# Side-chain changes in a minibinder for a Clostridium DUF3168 protein

The target is a DUF3168 domain-containing protein from Clostridium.

Target sequence: MLNMYDYLIEQIQPIVTCYSDEYPQDKQSAEGSKVYPYCTVLMYSAIPNNEYSNNNLVYIDVWSNQHGIEEVETLTDQIYQKLNKTTIMKDDMFIQISRYNPCRLNLNDPDINLKRRQLRFLVKTYEIN

Starting binder: SEKLKKKLKEVYERSLKRVSKLAGEEPEERKVEIETNASLEQILRVFAMMIYDYIADKIKDYSEEEKKKVFDKIMEILKEDAEEILNQ

Predicted starting complex, target first:
């Protein structure tokens, strides 16, 4: 569980600042503003797939405060290309990443100046017992 | 070793290709990274499980009789490919 979070954040971090679950409150400015662009990784659910693997539905949200969508679309594309169709065997973490359906969503934000995109991946984790 | 990792990646890709053709699918190209201290047997078992899961999704609408025939052939392929590596 935590190994999967750590791996995903590590892969995204060179592309855009990435946090687990939500933007950390201790990094907001005195006025409460966030530093854009940024990304969050959230494991929405974990469901047994079979006797040897779990299906983990992972949401990856990207925010940008640019006037146009070029930044948010570019960052979202880069994350997608990095993670999609990836098979990883690292230490005791054995995972297979594929698209969930739907995989990419344009989400509205209450702040009309923000652009938000969400990627959804199915991350299968395997036991090595 | 880097040589073993390369061989494992090649066999994984070959197994996926052979198995995909049984399901009438074009093989999916995947990025594979191996940096583990797991035993060779453990790695091969996980490869088989991953490939099995991939095909199970692709043939989910087949009759039970057709699924059995496909899975039986898949098991033969995965065993052959695993034995090749284990006998290296």
């Amino acid at each position: 569980m935590l190994n999967m979070y750590d791996y995903l954040i590590e892969q995204i971090q060179p592309i855009v600042t990435c946090y687990s679950d939500e933007y950390p409150q201790d990094k907001q400015s005195a006025e409460g503003s966030k530093v854009y662009p940024y990304c969050t990784v959230l494991m929405y659910s974990a469901i047994p797939n079979n006797e040897y693997s779990n299906n983990n539905l992972v949401y990856i949200d990207v925010w940008s405060n640019q006037h146009g969508i070029e930044e948010v679309e570019t960052l979202t594309d880069q994350i997608y290309q990095k993670l999609n169709k990836t098979t990883i065997m690292k230490d005791d973490m054995f995972i297979q990443i594929s698209r969930y359906n739907p995989c990419r969503l344009n989400l509205n934000d209450p702040d009309i100046n923000l652009k938000r995109r969400q990627l959804r991946f199915l991350v299968k984790t395997y036991e090595i017992n | 070793s880097e040589k073993l990792k390369k061989k494992l990646k090649e066999v994984y890709e070959r197994s996926l290709k052979r198995v995909s053709k049984l399901a009438g699918e074009e093989p999916e190209e995947r990025k594979v990274e191996i940096e583990t201290n797991a035993s060779l047997e453990q790695i091969l078992r996980v490869f088989a499980m991953m490939i099995y899961d991939y095909i199970a999704d692709k043939i989910k609408d087949y009759s039970e009789e057709e699924k059995k025939k496909v899975f039986d052939k898949i098991m033969e392929i995965l065993k052959e490919d695993a034995e090749e590596i284990l006998n290296q």

All structures and effects described here are computational predictions for the binding interface, and none has been measured.

## Round 1: F47Y

F47Y is predicted to have no effect on binding. Phe47, in the binder's second helix, rests against the target's Met89. Tyrosine only grazes that methionine, and the binder's Ile43 and Val46 also lose touch with it. New contacts, including a salt bridge from binder Glu33 to target Lys90, may compensate. The working design keeps Phe47.

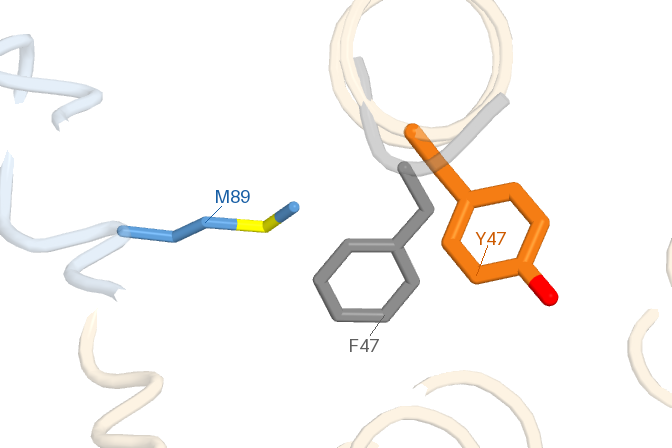
F47Y beside target Met89, with the old side chain in gray, the new one in orange and target residues in blue. Each close-up shows one of several predicted models, with close polar atoms joined by dashes; the text goes by what most predictions agree on, which may be fewer bonds.

## Round 2: M49F

The modelled grip of the M49F variant on the target neither tightens nor loosens. Met49, in the second helix, lies against the target's Tyr52 and Tyr126, and phenylalanine does the same. Binder Asp53 loses its hydrogen bonds to target Asn50 and Tyr52. An aromatic ring appears to fit here without any net benefit, and Met49 stays.

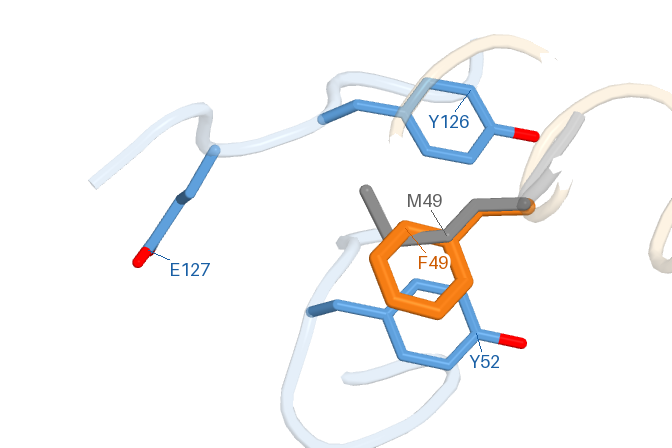
M49F with target Tyr52, Tyr126 and Glu127.

## Round 3: R45Q

Set against the working design, the R45Q variant is indistinguishable in predicted binding. Arg45, also in the second helix, just brushes the target's Ile128 and Asn129, while the shorter, neutral glutamine makes no lasting contact. So marginal an interaction probably contributes little. The mutation is not kept.

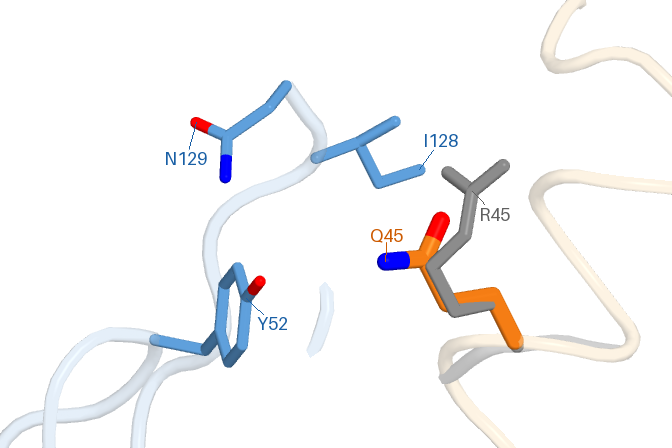
R45Q with target Tyr52, Ile128 and Asn129.

## Round 4: E35P

Predicted binding with E35P worsens. Glu35 lies in the binder's strand, where its backbone hydrogen-bonds to the backbone of target Met89 and Asp91. Proline touches target Phe94 but loses this pairing. The pose shifts, and the binder's Glu28 and Arg30 part from target Lys85.

Proline has no amide hydrogen to donate and its ring restricts the backbone, which likely explains why it suits a paired strand poorly. Glu35 is retained.

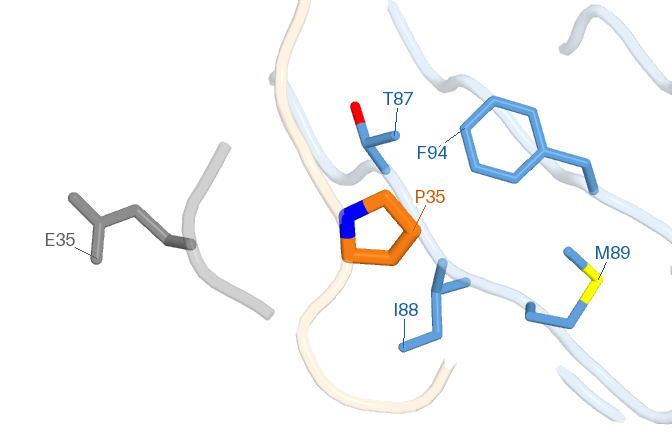
E35P with target Thr87, Ile88, Met89 and Phe94, the old binder overlaid on the new pose.

## Round 5: Y54F

Y54F is predicted to improve binding. Neither tyrosine nor phenylalanine at this second-helix position makes a steady target contact in this comparison. Elsewhere, the binder's Tyr52 and Phe71 both come to rest against the target's Tyr52, while some contacts of binder Val46, Met50 and Asp53 lapse.

The gain therefore seems indirect: removing the hydroxyl may let the binder's helices settle differently and bring aromatic rings to the target tyrosine. Y54F joins the working design.

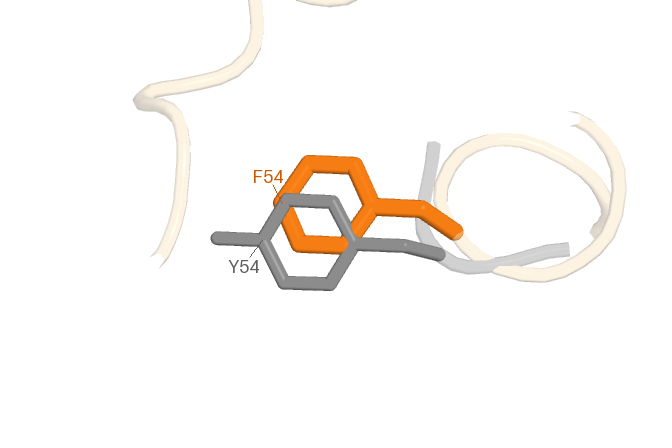
Y54F, with no target residue near enough to be drawn.

## Round 6: V32I

The computed grip of the V32I variant is no tighter or looser. Val32, in the binder's strand, only skims target Thr87, and so does isoleucine. Both are β-branched residues well suited to strands, and the extra carbon finds no new partner. Val32 stays.

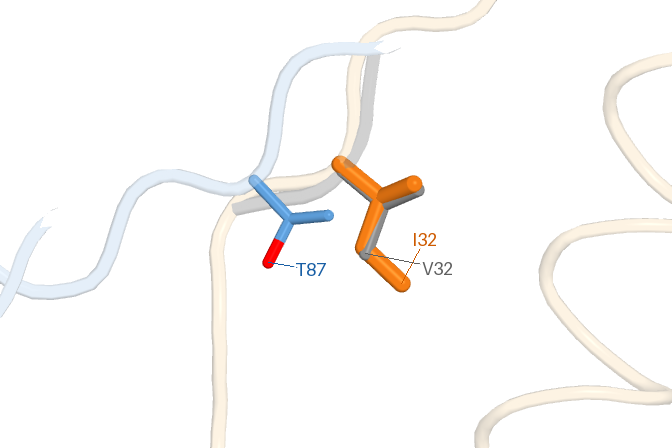
V32I beside target Thr87.

## Round 7: F71L

Compared with the working design, the F71L variant shows inferior predicted binding. Phe71, in the third helix, leans on the target's Tyr52, whereas leucine holds no steady target contact. The binder's own Tyr52 also lets go of that tyrosine, and gains elsewhere, such as a hydrogen bond from binder Tyr12 to target Thr87, do not make up the difference. The larger, flat ring appears to support this aromatic cluster, so Phe71 is kept.

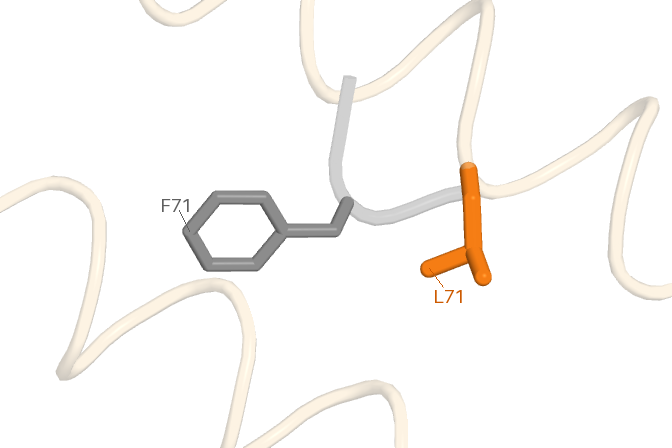
F71L, with the old binder overlaid on the new pose and no target residue near enough to be drawn.

## Round 8: E33D

Predicted binding with E33D holds. Glu33, in the binder's strand, pairs through its backbone with target Thr87 and Met89 and also touches Ile88. The shorter aspartate gives up the Ile88 contact but preserves the pairing, which is probably what matters here. The working design is unchanged.

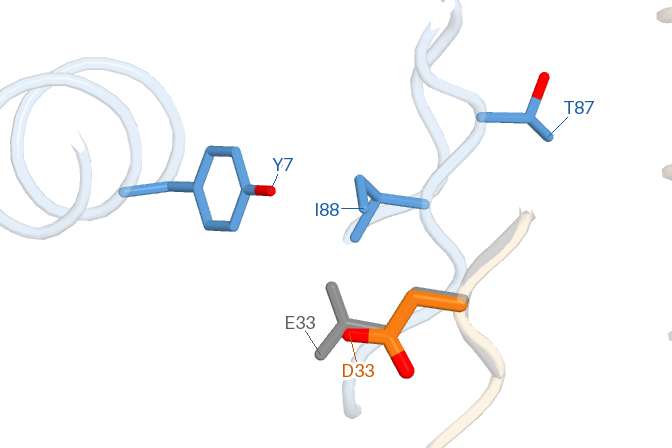
E33D with target Tyr7, Thr87 and Ile88.

## Round 9: Y52F

Y52F is predicted to weaken binding. The binder's Tyr52, in the second helix, sits against the target's Tyr52, but phenylalanine does not maintain that contact. Binder Phe71 leaves the target tyrosine too, and binder Gln42 leaves target Ile128.

As in round 7, loss of the aromatic cluster accompanies the decline. The hydroxyl may help position the ring, although it has no evident hydrogen bond to the target. The binder keeps Tyr52.

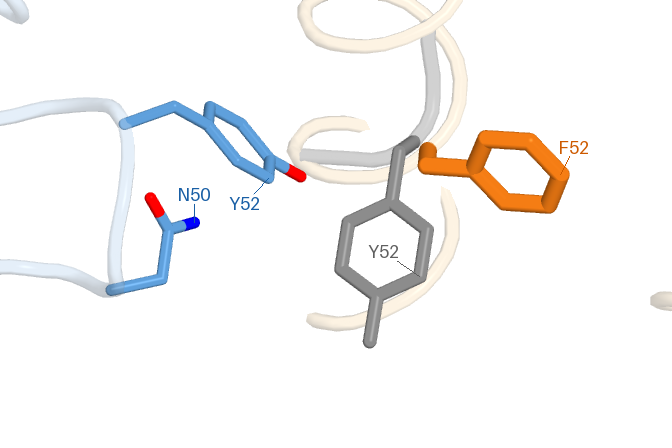
Binder mutation Y52F with target Asn50 and Tyr52.

## Round 10: R30Y

The modelled grip of the R30Y variant loosens sharply. Arg30, in the loop before the binder's strand, hydrogen-bonds to target Thr87 and to the backbone of Thr86 and Ile97, and lies against Lys85 and Gln96. Tyrosine retains only the Lys85 contact, and binder Tyr12 loses its hydrogen bond to target Gln96.

A rigid ring cannot reproduce arginine's spread of hydrogen-bond donors. In this design it finds no replacement contacts of its own, and the two shortcomings together may explain the large drop. Arg30 remains.

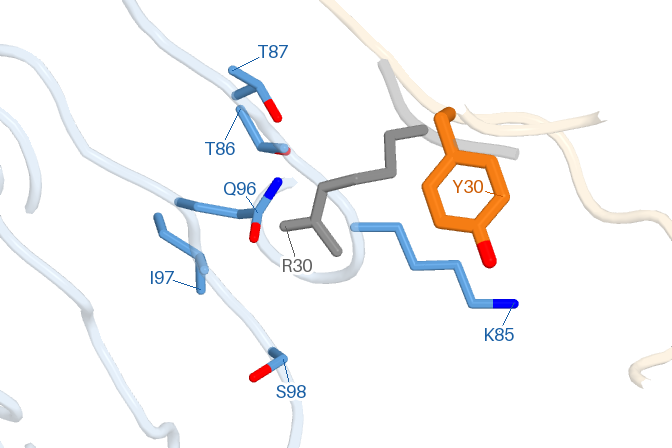
R30Y with target Lys85, Thr86, Thr87, Gln96, Ile97 and Ser98.

## Round 11: M49K

Against the working design, the M49K variant proves superior in predicted binding. Like methionine, lysine lies along the target's Tyr52 and Tyr126, but it also hydrogen-bonds to the backbone of Glu127 and Asn129. Binder Glu33 meanwhile exchanges its contact with target Ile88 for a hydrogen bond to Tyr7.

Lysine's hydrocarbon stem seems to preserve the packing while its amino group engages the end of the target chain, something neither methionine nor the phenylalanine of round 2 offers. M49K enters the working design.

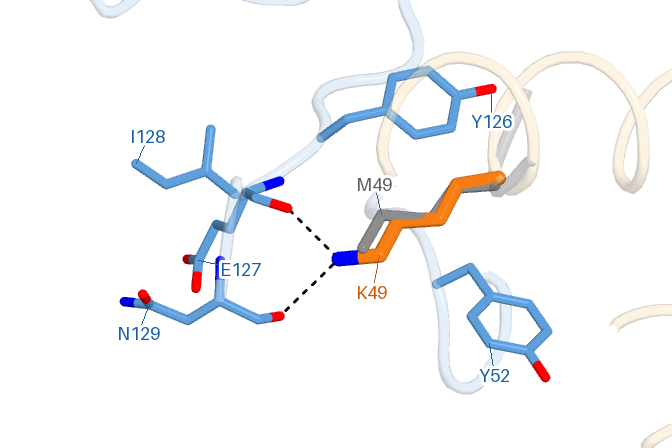
M49K with target Tyr52, Tyr126, Glu127, Ile128 and Asn129.

## Round 12: E29F

With E29F, computed binding stays level. Glu29, in the loop before the strand, scarcely meets target Lys85, and phenylalanine does no more. Binder Arg30 gains hydrogen bonds to target Gln96 and Ser98, while binder Met50 loses contacts with Ile95 and Gln96. These changes may cancel, and the mutation is set aside.

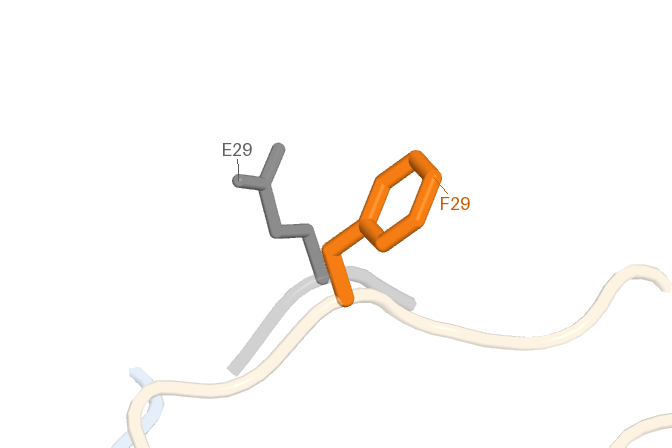
E29F, with no target residue near enough to be drawn.

## Round 13: Q42R

Q42R has no predicted effect on binding. Gln42, in the second helix, rests on target Ile128, as does arginine. The contact is with a nonpolar side chain, so the added charge probably has little to offer. Gln42 stays.

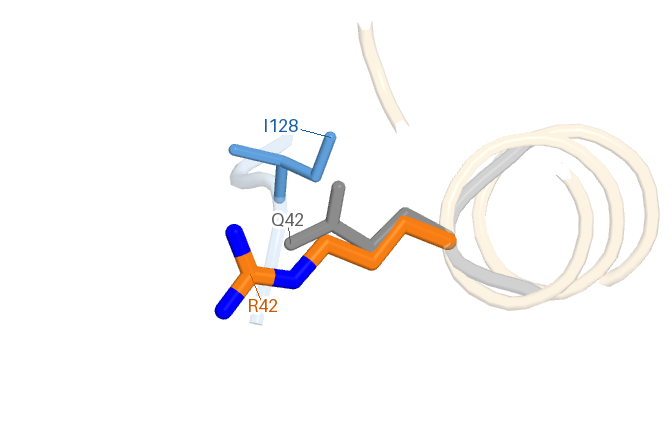
Q42R beside target Ile128.

## Round 14: E33Y

The predicted grip of the E33Y variant neither tightens nor loosens. Tyrosine trades glutamate's hydrogen bond to target Tyr7 for contact with Thr86, while the backbone stays paired with Thr87 and Met89. This strand position evidently has room for a bulky ring but gains nothing from it. Glu33 is retained.

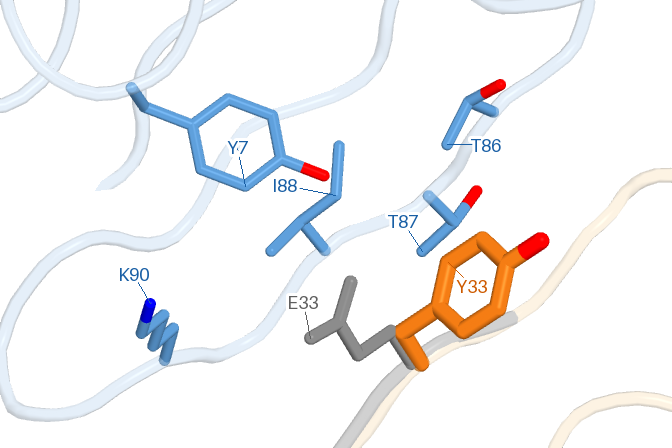
E33Y with target Tyr7, Thr86, Thr87, Ile88 and Lys90.

## Round 15: K31M

The K31M variant and the working design are indistinguishable in modelled binding. Lys31, in the binder's strand, hydrogen-bonds to the backbone of target Gln81 and Asn84 and touches Thr86. Methionine loses these contacts but keeps the backbone pairing with target Lys85 and Thr87. The lysine's bonds may be worth little because water competes for the same groups. The mutation is not adopted.

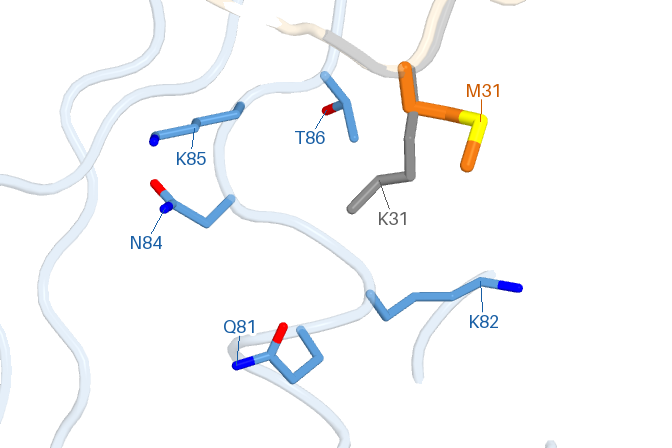
K31M with target Gln81, Lys82, Asn84, Lys85 and Thr86.

## Round 16: R30Y

Predicted binding with R30Y, now made in a design carrying Lys49, holds. Arginine's hydrogen bonds to target Thr86, Thr87 and Ile97 disappear as in round 10, but this time the ring settles against Thr86 and Gln96 as well as Lys85.

That broader packing may offset the loss, though the contacts do not show how Lys49 would bring it about. Arginine's bonds are thus not always essential, and one design's response need not predict another's. Arg30 stays.

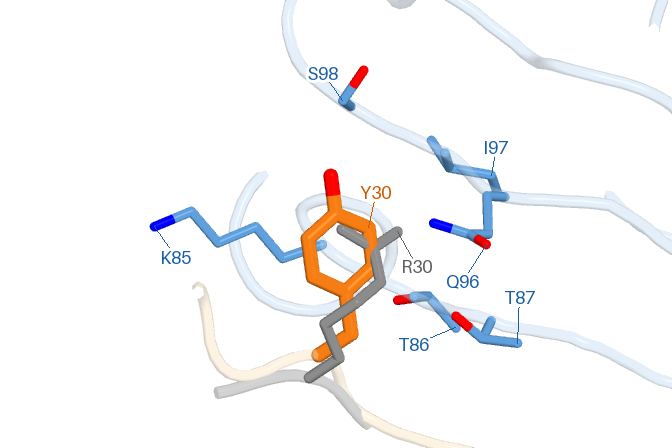
R30Y with target Lys85, Thr86, Thr87, Gln96, Ile97 and Ser98.

## Round 17: Q42E

Q42E leaves predicted binding unchanged. Glutamate meets target Ile128 just as glutamine does. With neutral, positive and negative residues all performing alike, the contact probably depends on their shared hydrocarbon stem. Gln42 is kept.

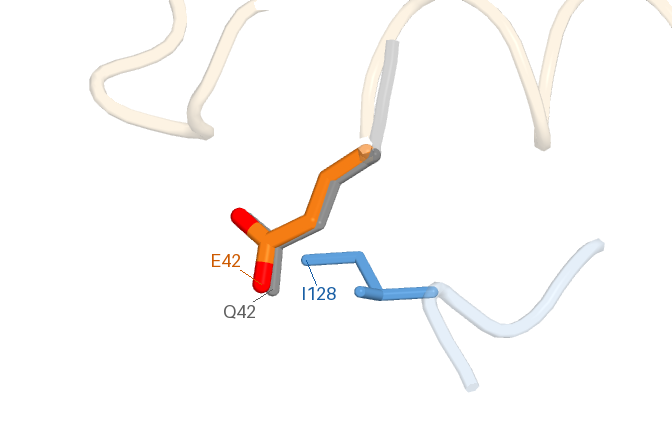
Q42E beside target Ile128.

## Round 18: E33T

The computed grip of the E33T variant is neither tighter nor looser. Threonine drops the hydrogen bond to target Tyr7, and binder Met50 loses contacts with target Ile95 and Gln96, yet the backbone pairing with Thr87 and Met89 survives. It has survived every substitution here, which likely explains their similar outcomes. Glu33 remains.

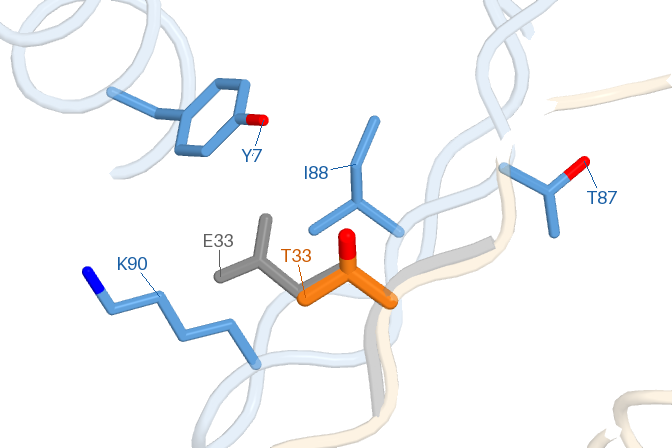
E33T with target Tyr7, Thr87, Ile88 and Lys90.

## What the target asks of a binder

The best design carries Y54F and M49K. It is predicted to bind far better than the starting binder, and its interface is modelled with confidence.

Final binder: SEKLKKKLKEVYERSLKRVSKLAGEEPEERKVEIETNASLEQILRVFAKMIYDFIADKIKDYSEEEKKKVFDKIMEILKEDAEEILNQ

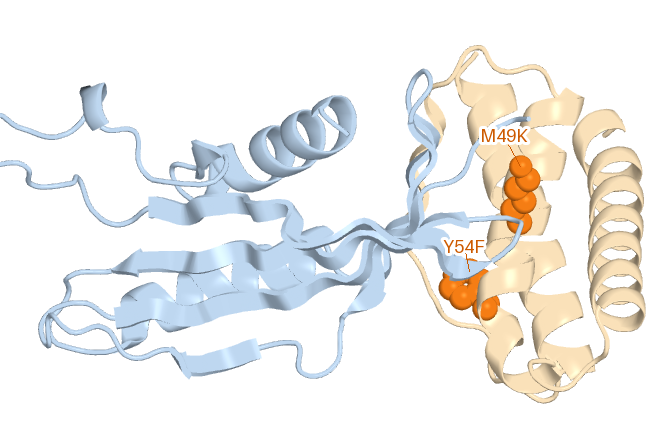
The final complex, with the target in pale blue, the binder in pale orange and the side chains that differ from the start as orange spheres.

The predictions favor a binder strand whose residues 31, 33 and 35 pair with the target backbone from Lys85 to Asp91. Side chains can vary at 31 and 33, but proline at 35 is best avoided. In the preceding loop, arginine is the safer choice at 30, since tyrosine is either much worse or merely equal.

Along the second helix, the models place nonpolar Ile43, Val46, Phe47 and Met50 over the target surface around Met89 and Phe94, while Asp53 hydrogen-bonds to target Asn49, Asn50, Ser53 and Tyr126. Of these binder residues only Phe47 is mutated, so the needs of the others are inferred from contacts alone.

Position 49 favors lysine, with a stem to lie against target Tyr52 and Tyr126 and a polar tip to reach the nearby backbone. The binder's Tyr52 and Phe71 are favored as aromatic partners for the target's Tyr52, and removing the hydroxyl at 52 or the ring at 71 weakens predicted binding. Phenylalanine is preferred to tyrosine at 54, where it touches target Gln96 in the final model. The changes tried at binder positions 29, 32, 42 and 45 bring no predicted advantage.